The starting design is an antibody Fv that sits against the helices and loops of its target, a DNA-binding protein.

Target sequence: MAETPDVRPVGDLPNEIGKTAARELSVHGITSLEQVARHSRKELLAIHGVGPKAVTILGEALAAQGLDYTGP

Starting design: VH: EVQLVQSGAEVKKPGESLKISCKGSGYTFTKYNLGWVRQMPGKGLEWMGIIVPQDSYTRYSPSFQGQVTISADKSISTAYLQWSSLKASDTAMYYCARVLGPRRTAWFDIWGQGTMVTVSS VL: DIQMTQSPSTLSASVGDRVTITCRASQSIGNSLAWYQQRPGKAPKLLIYKASTLQSGVPSRFSGSGSGTEFTLTISSLQPDDFATYYCQHFDFYNVRFTFGQGTKVEIK

All structures and effects described here are a model's predictions, and real binding may differ. Residues are numbered sequentially along each chain.

Heavy-chain CDR-H2 lies along the target helix bearing R23, E24, S26 and V27, while CDR-H3 reaches target R38 and E43. Light-chain CDR-L3 settles around target H28, and other light-chain residues meet the target's N-terminus.

The first mutant, heavy-chain N33→G in CDR-H1, likely makes a looser binder than the starting design. The asparagine hydrogen-bonds to the backbone of target S26. Glycine has no side chain to offer, which may be why the mutant cannot be placed reliably on the target.

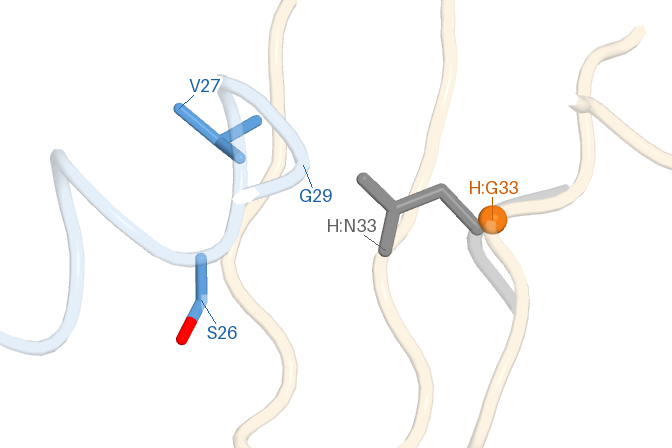
Heavy-chain N33→G overlaid on the earlier pose, with the old residue gray, the new one orange and target S26, V27 and G29 blue. Only one of the repeated predictions is pictured each time, with dashes for its possible hydrogen bonds; a bond that most other predictions lack is treated as absent in the text.

Introducing light-chain Y94→R in CDR-L3 is predicted to lower binding. The tyrosine rests against target A46 while its backbone hydrogen-bonds to target H28. With arginine the pose becomes uncertain; a flexible, charged chain is probably a poor replacement for a ring on this small nonpolar surface.

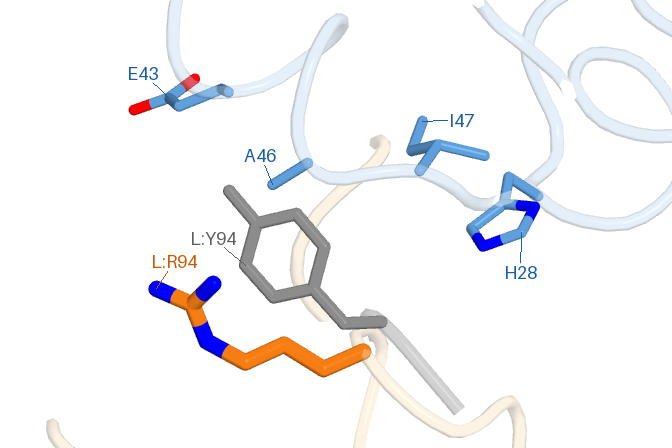
Light-chain Y94→R overlaid on the earlier pose, near target H28, E43, A46 and I47.

Introduce light-chain Y94→K and what you get is an expected decline in binding. Again no dependable pose emerges. Lysine could in principle pair with nearby target E43, but positive charge apparently does not compensate for losing the ring.

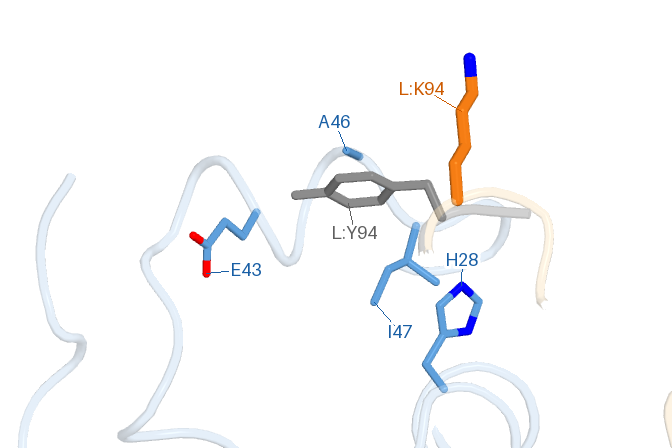
Light-chain Y94→K beside target H28, E43, A46 and I47.

Heavy-chain Y57→N in CDR-H2 likely loosens binding relative to the running best, still the starting design. The tyrosine lies across target R23, E24 and V27 and hydrogen-bonds to that glutamate. The mutant's placement is unresolved, but asparagine is presumably too short to do both jobs.

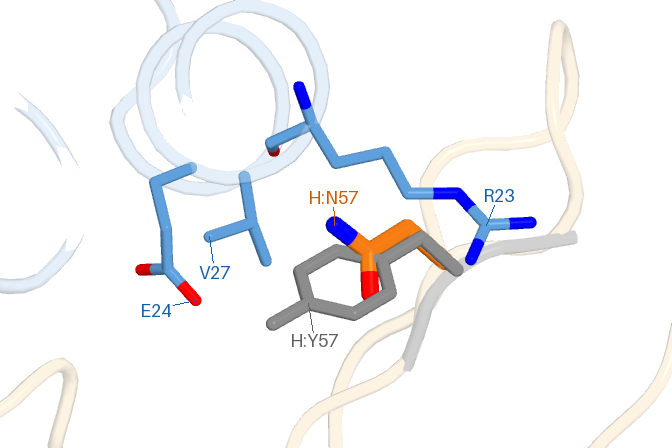
Heavy-chain Y57→N overlaid on the earlier pose, near target R23, E24 and V27.

Introducing light-chain F93→A is expected to lower binding. This CDR-L3 phenylalanine nestles among target H28, H39 and I47, with a backbone hydrogen bond to target H28. Alanine keeps the backbone but removes the ring, and the model no longer settles on a pose, suggesting that the ring's packing matters.

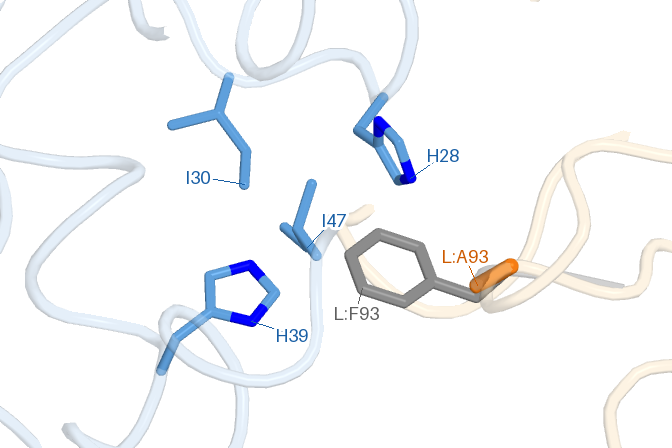
Light-chain F93→A overlaid on the earlier pose, near target H28, I30, H39 and I47.

Make heavy-chain Y57→F and you get a predicted decline in binding. Only the hydroxyl is removed, yet the pose becomes unreliable. Since phenylalanine could still cover the helix, the result points to the tyrosine's hydrogen bond with target E24 as important in its own right.

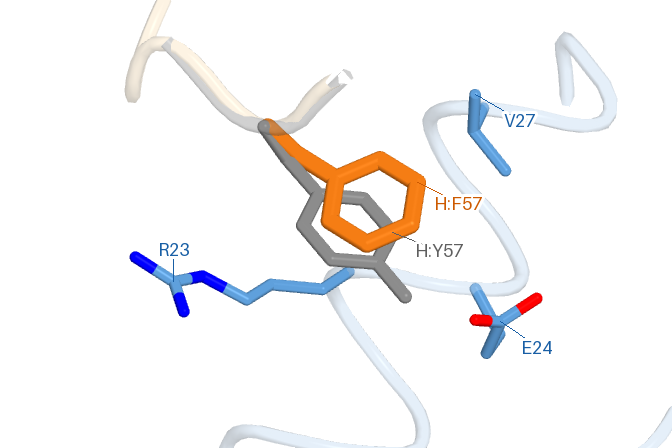
Heavy-chain Y57→F overlaid on the earlier pose, near target R23, E24 and V27.

Heavy-chain P102→N in CDR-H3 likely gives a looser binder than the running best. The proline only grazes target D6 and R38, and the mutant has no trustworthy pose, so the contacts do not explain the loss.

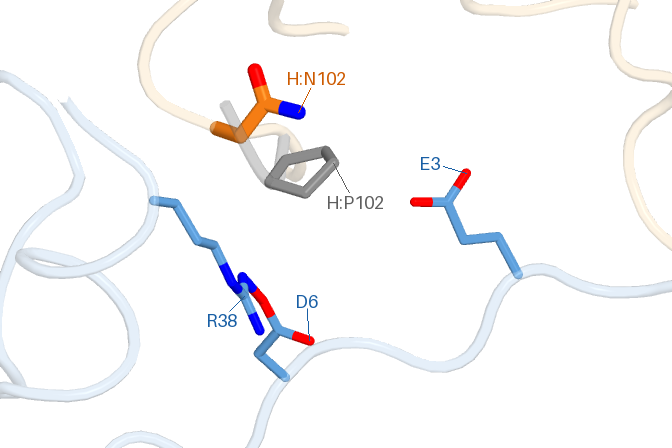
Heavy-chain P102→N overlaid on the earlier pose, near target E3, D6 and R38.

Introducing heavy-chain G101→F in CDR-H3 is predicted to raise binding greatly. Glycine makes no consistent contact, whereas phenylalanine lies against target H28 and G29, where the helix gives way to a loop. A target glycine leaves its backbone accessible to a flat ring, and covering that surface plausibly supplies the gain. This mutant becomes the running best.

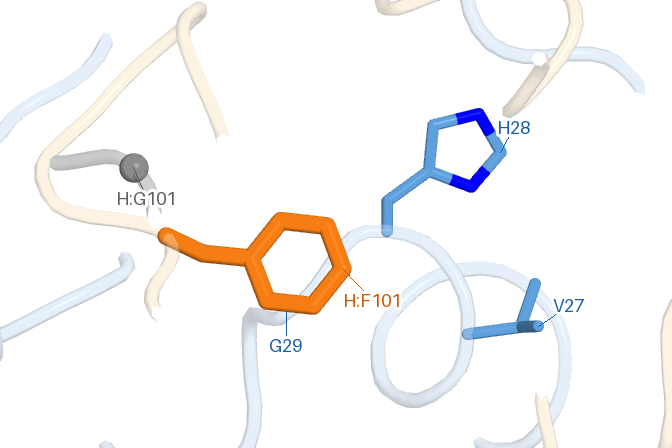
Heavy-chain G101→F beside target V27, H28 and G29.

Add heavy-chain D55→Q in CDR-H2 and you get no real shift in predicted binding. The aspartate, salt-bridged to target R23 at the start, only brushes target R23 and S26 in the running best. Glutamine leans on that arginine and hydrogen-bonds to its backbone and to the serine, while light-chain Y94 gains a hydrogen bond to the backbone of target E43. These bonds may merely replace bonds to water. The substitution is not kept.

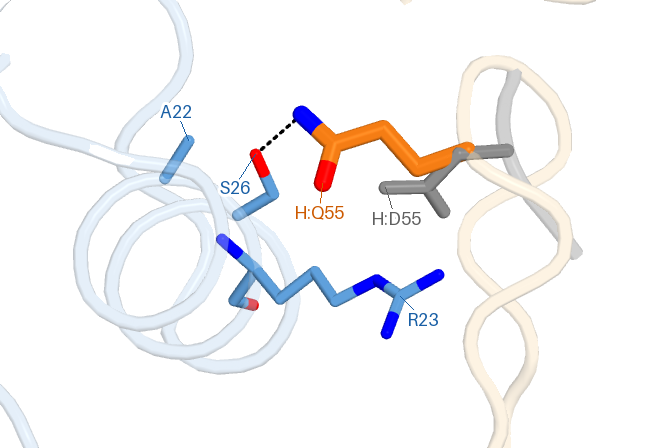
Heavy-chain D55→Q beside target A22, R23 and S26.

Heavy-chain F101→Y likely makes the binder neither tighter nor looser than the running best. The ring still covers target H28 and G29, now with a hydrogen bond to the backbone of target V27, which heavy-chain I50 also comes to touch. The shared ring seems to provide the benefit, and phenylalanine stays.

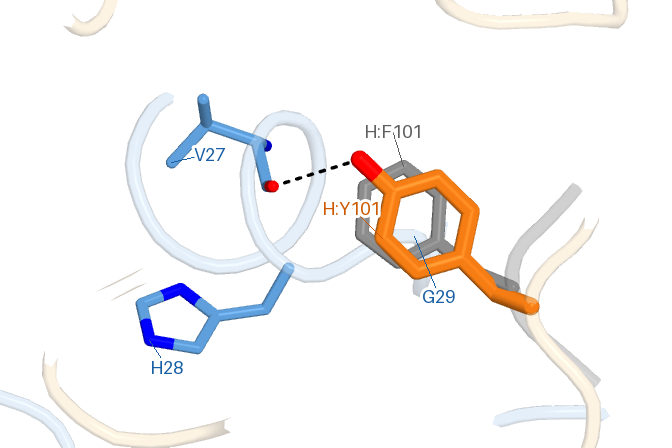
Heavy-chain F101→Y beside target V27, H28 and G29.

Introducing heavy-chain R104→L in CDR-H3 is expected to raise binding. Arginine forms a salt bridge with target E43; leucine instead rests against target H39. Light-chain F93 loses touch with that histidine, and light-chain Y94 gains a hydrogen bond to the backbone of target E43. The salt bridge may be dispensable because heavy-chain R103 can pair with the same glutamate, leaving room for a nonpolar neighbour. The leucine joins heavy-chain F101 in the running best.

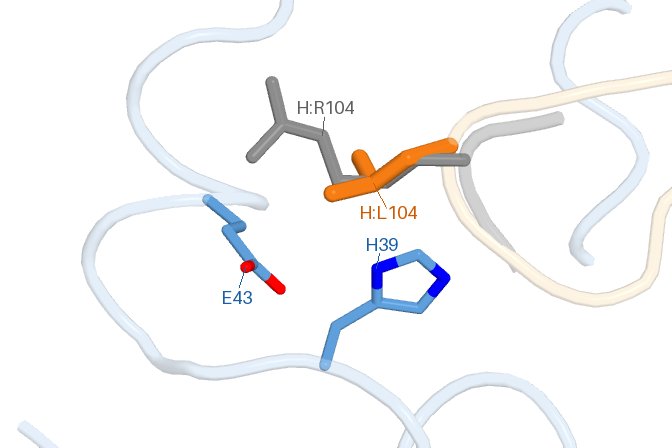
Heavy-chain R104→L beside target H39 and E43.

Introduce light-chain Y94→H and what you get is a steep decline in predicted binding. In the running best, the tyrosine lies against target A46 and I47, hydrogen-bonds to the backbone of target E43, and holds target H28 through its own backbone. Histidine merely skims target H28 and A46. Its smaller, more polar ring apparently cannot span this site.

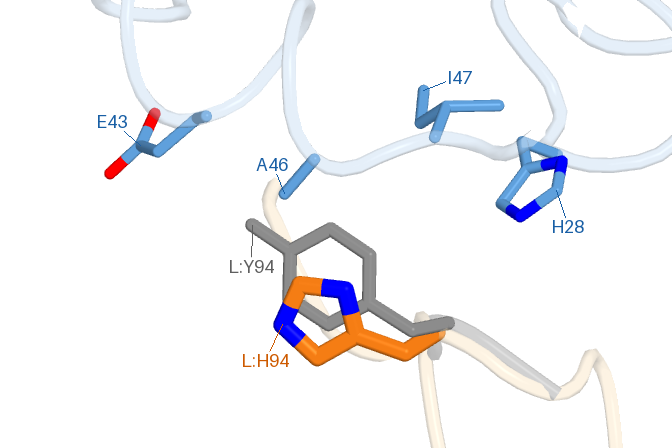
Light-chain Y94→H beside target H28, E43, A46 and I47.

Light-chain Y94→N likely makes a far looser binder than the running best. Asparagine preserves the backbone hydrogen bond to target H28, and light-chain F93 regains target H39, but the tyrosine's contacts with target E43, A46 and I47 disappear. The backbone bond therefore seems insufficient without the large side chain.

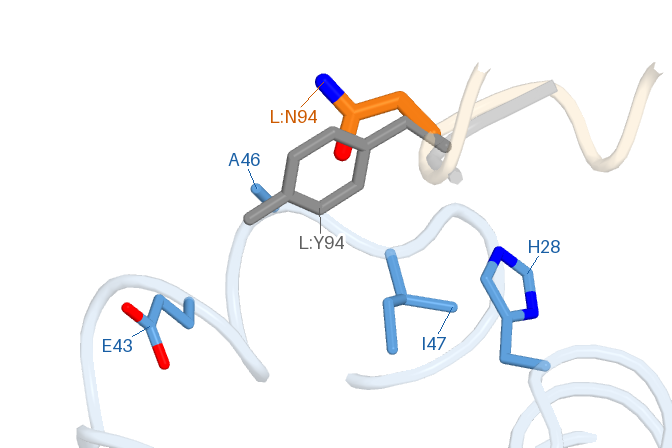
Light-chain Y94→N beside target H28, E43, A46 and I47.

Introducing heavy-chain D55→Q, this time with heavy-chain L104 present, is predicted to leave binding essentially intact. Glutamine settles against target R23, where aspartate makes only glancing contact with target R23 and S26, but the hydrogen bonds seen earlier do not recur. The closer contact appears to add little, and aspartate is retained.

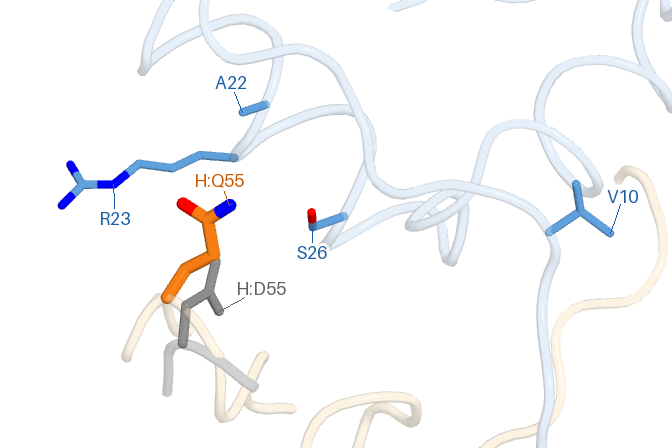
Heavy-chain D55→Q beside target V10, A22, R23 and S26.

Make heavy-chain P102→D and you get an improvement in modelled binding. The proline has no lasting contact in the running best, whereas aspartate forms a salt bridge with target R38. Elsewhere, target H39 passes from heavy-chain L104 back to light-chain F93, and heavy-chain R59 loses contact with target V27. Charge pairing may explain why aspartate helps where the similarly sized asparagine hurts, although the two were tested in different backgrounds. The substitution is kept.

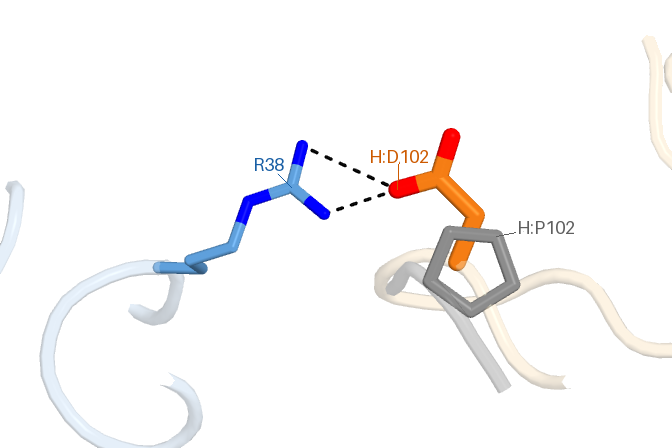
Heavy-chain P102→D beside target R38.

The best design overall carries heavy-chain G101→F/P102→D/R104→L, all in CDR-H3. It is predicted to bind far better than the start, with a confidently modelled interface.

Final design: VH: EVQLVQSGAEVKKPGESLKISCKGSGYTFTKYNLGWVRQMPGKGLEWMGIIVPQDSYTRYSPSFQGQVTISADKSISTAYLQWSSLKASDTAMYYCARVLFDRLTAWFDIWGQGTMVTVSS VL: DIQMTQSPSTLSASVGDRVTITCRASQSIGNSLAWYQQRPGKAPKLLIYKASTLQSGVPSRFSGSGSGTEFTLTISSLQPDDFATYYCQHFDFYNVRFTFGQGTKVEIK

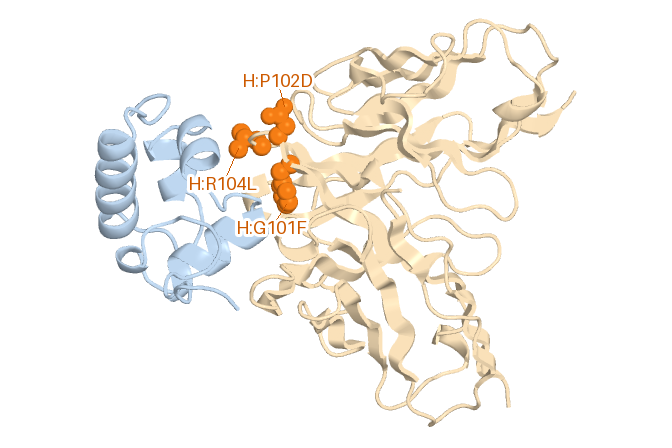
The final complex, with the target pale blue, the binder pale orange and the side chains of heavy-chain G101→F/P102→D/R104→L as orange spheres.

The predictions favor a binder that surrounds target H28 and its neighbours with aromatic rings. That means phenylalanine or tyrosine at heavy-chain 101 over target H28 and G29, phenylalanine at light-chain 93 among target H28, H39 and I47, and tyrosine at light-chain 94 against target A46 and I47. Along the helix leading to target H28, they favor heavy-chain Y57, with both ring and hydroxyl, and heavy-chain N33 for its hydrogen bond to the backbone of target S26. Heavy-chain V52 and R59 and light-chain V96 also line this helix, though none was varied.

Near target R38 and E43, the favored arrangement is an acid at heavy-chain 102, beside the unvaried heavy-chain R103, and a nonpolar leucine at heavy-chain 104, which ends up against target E43. Heavy-chain 55 accepts aspartate or glutamine about equally. The predictions argue against basic or smaller polar residues at light-chain 94, against trimming light-chain F93 or heavy-chain N33 or Y57, and against asparagine at heavy-chain 102, at least in the starting background.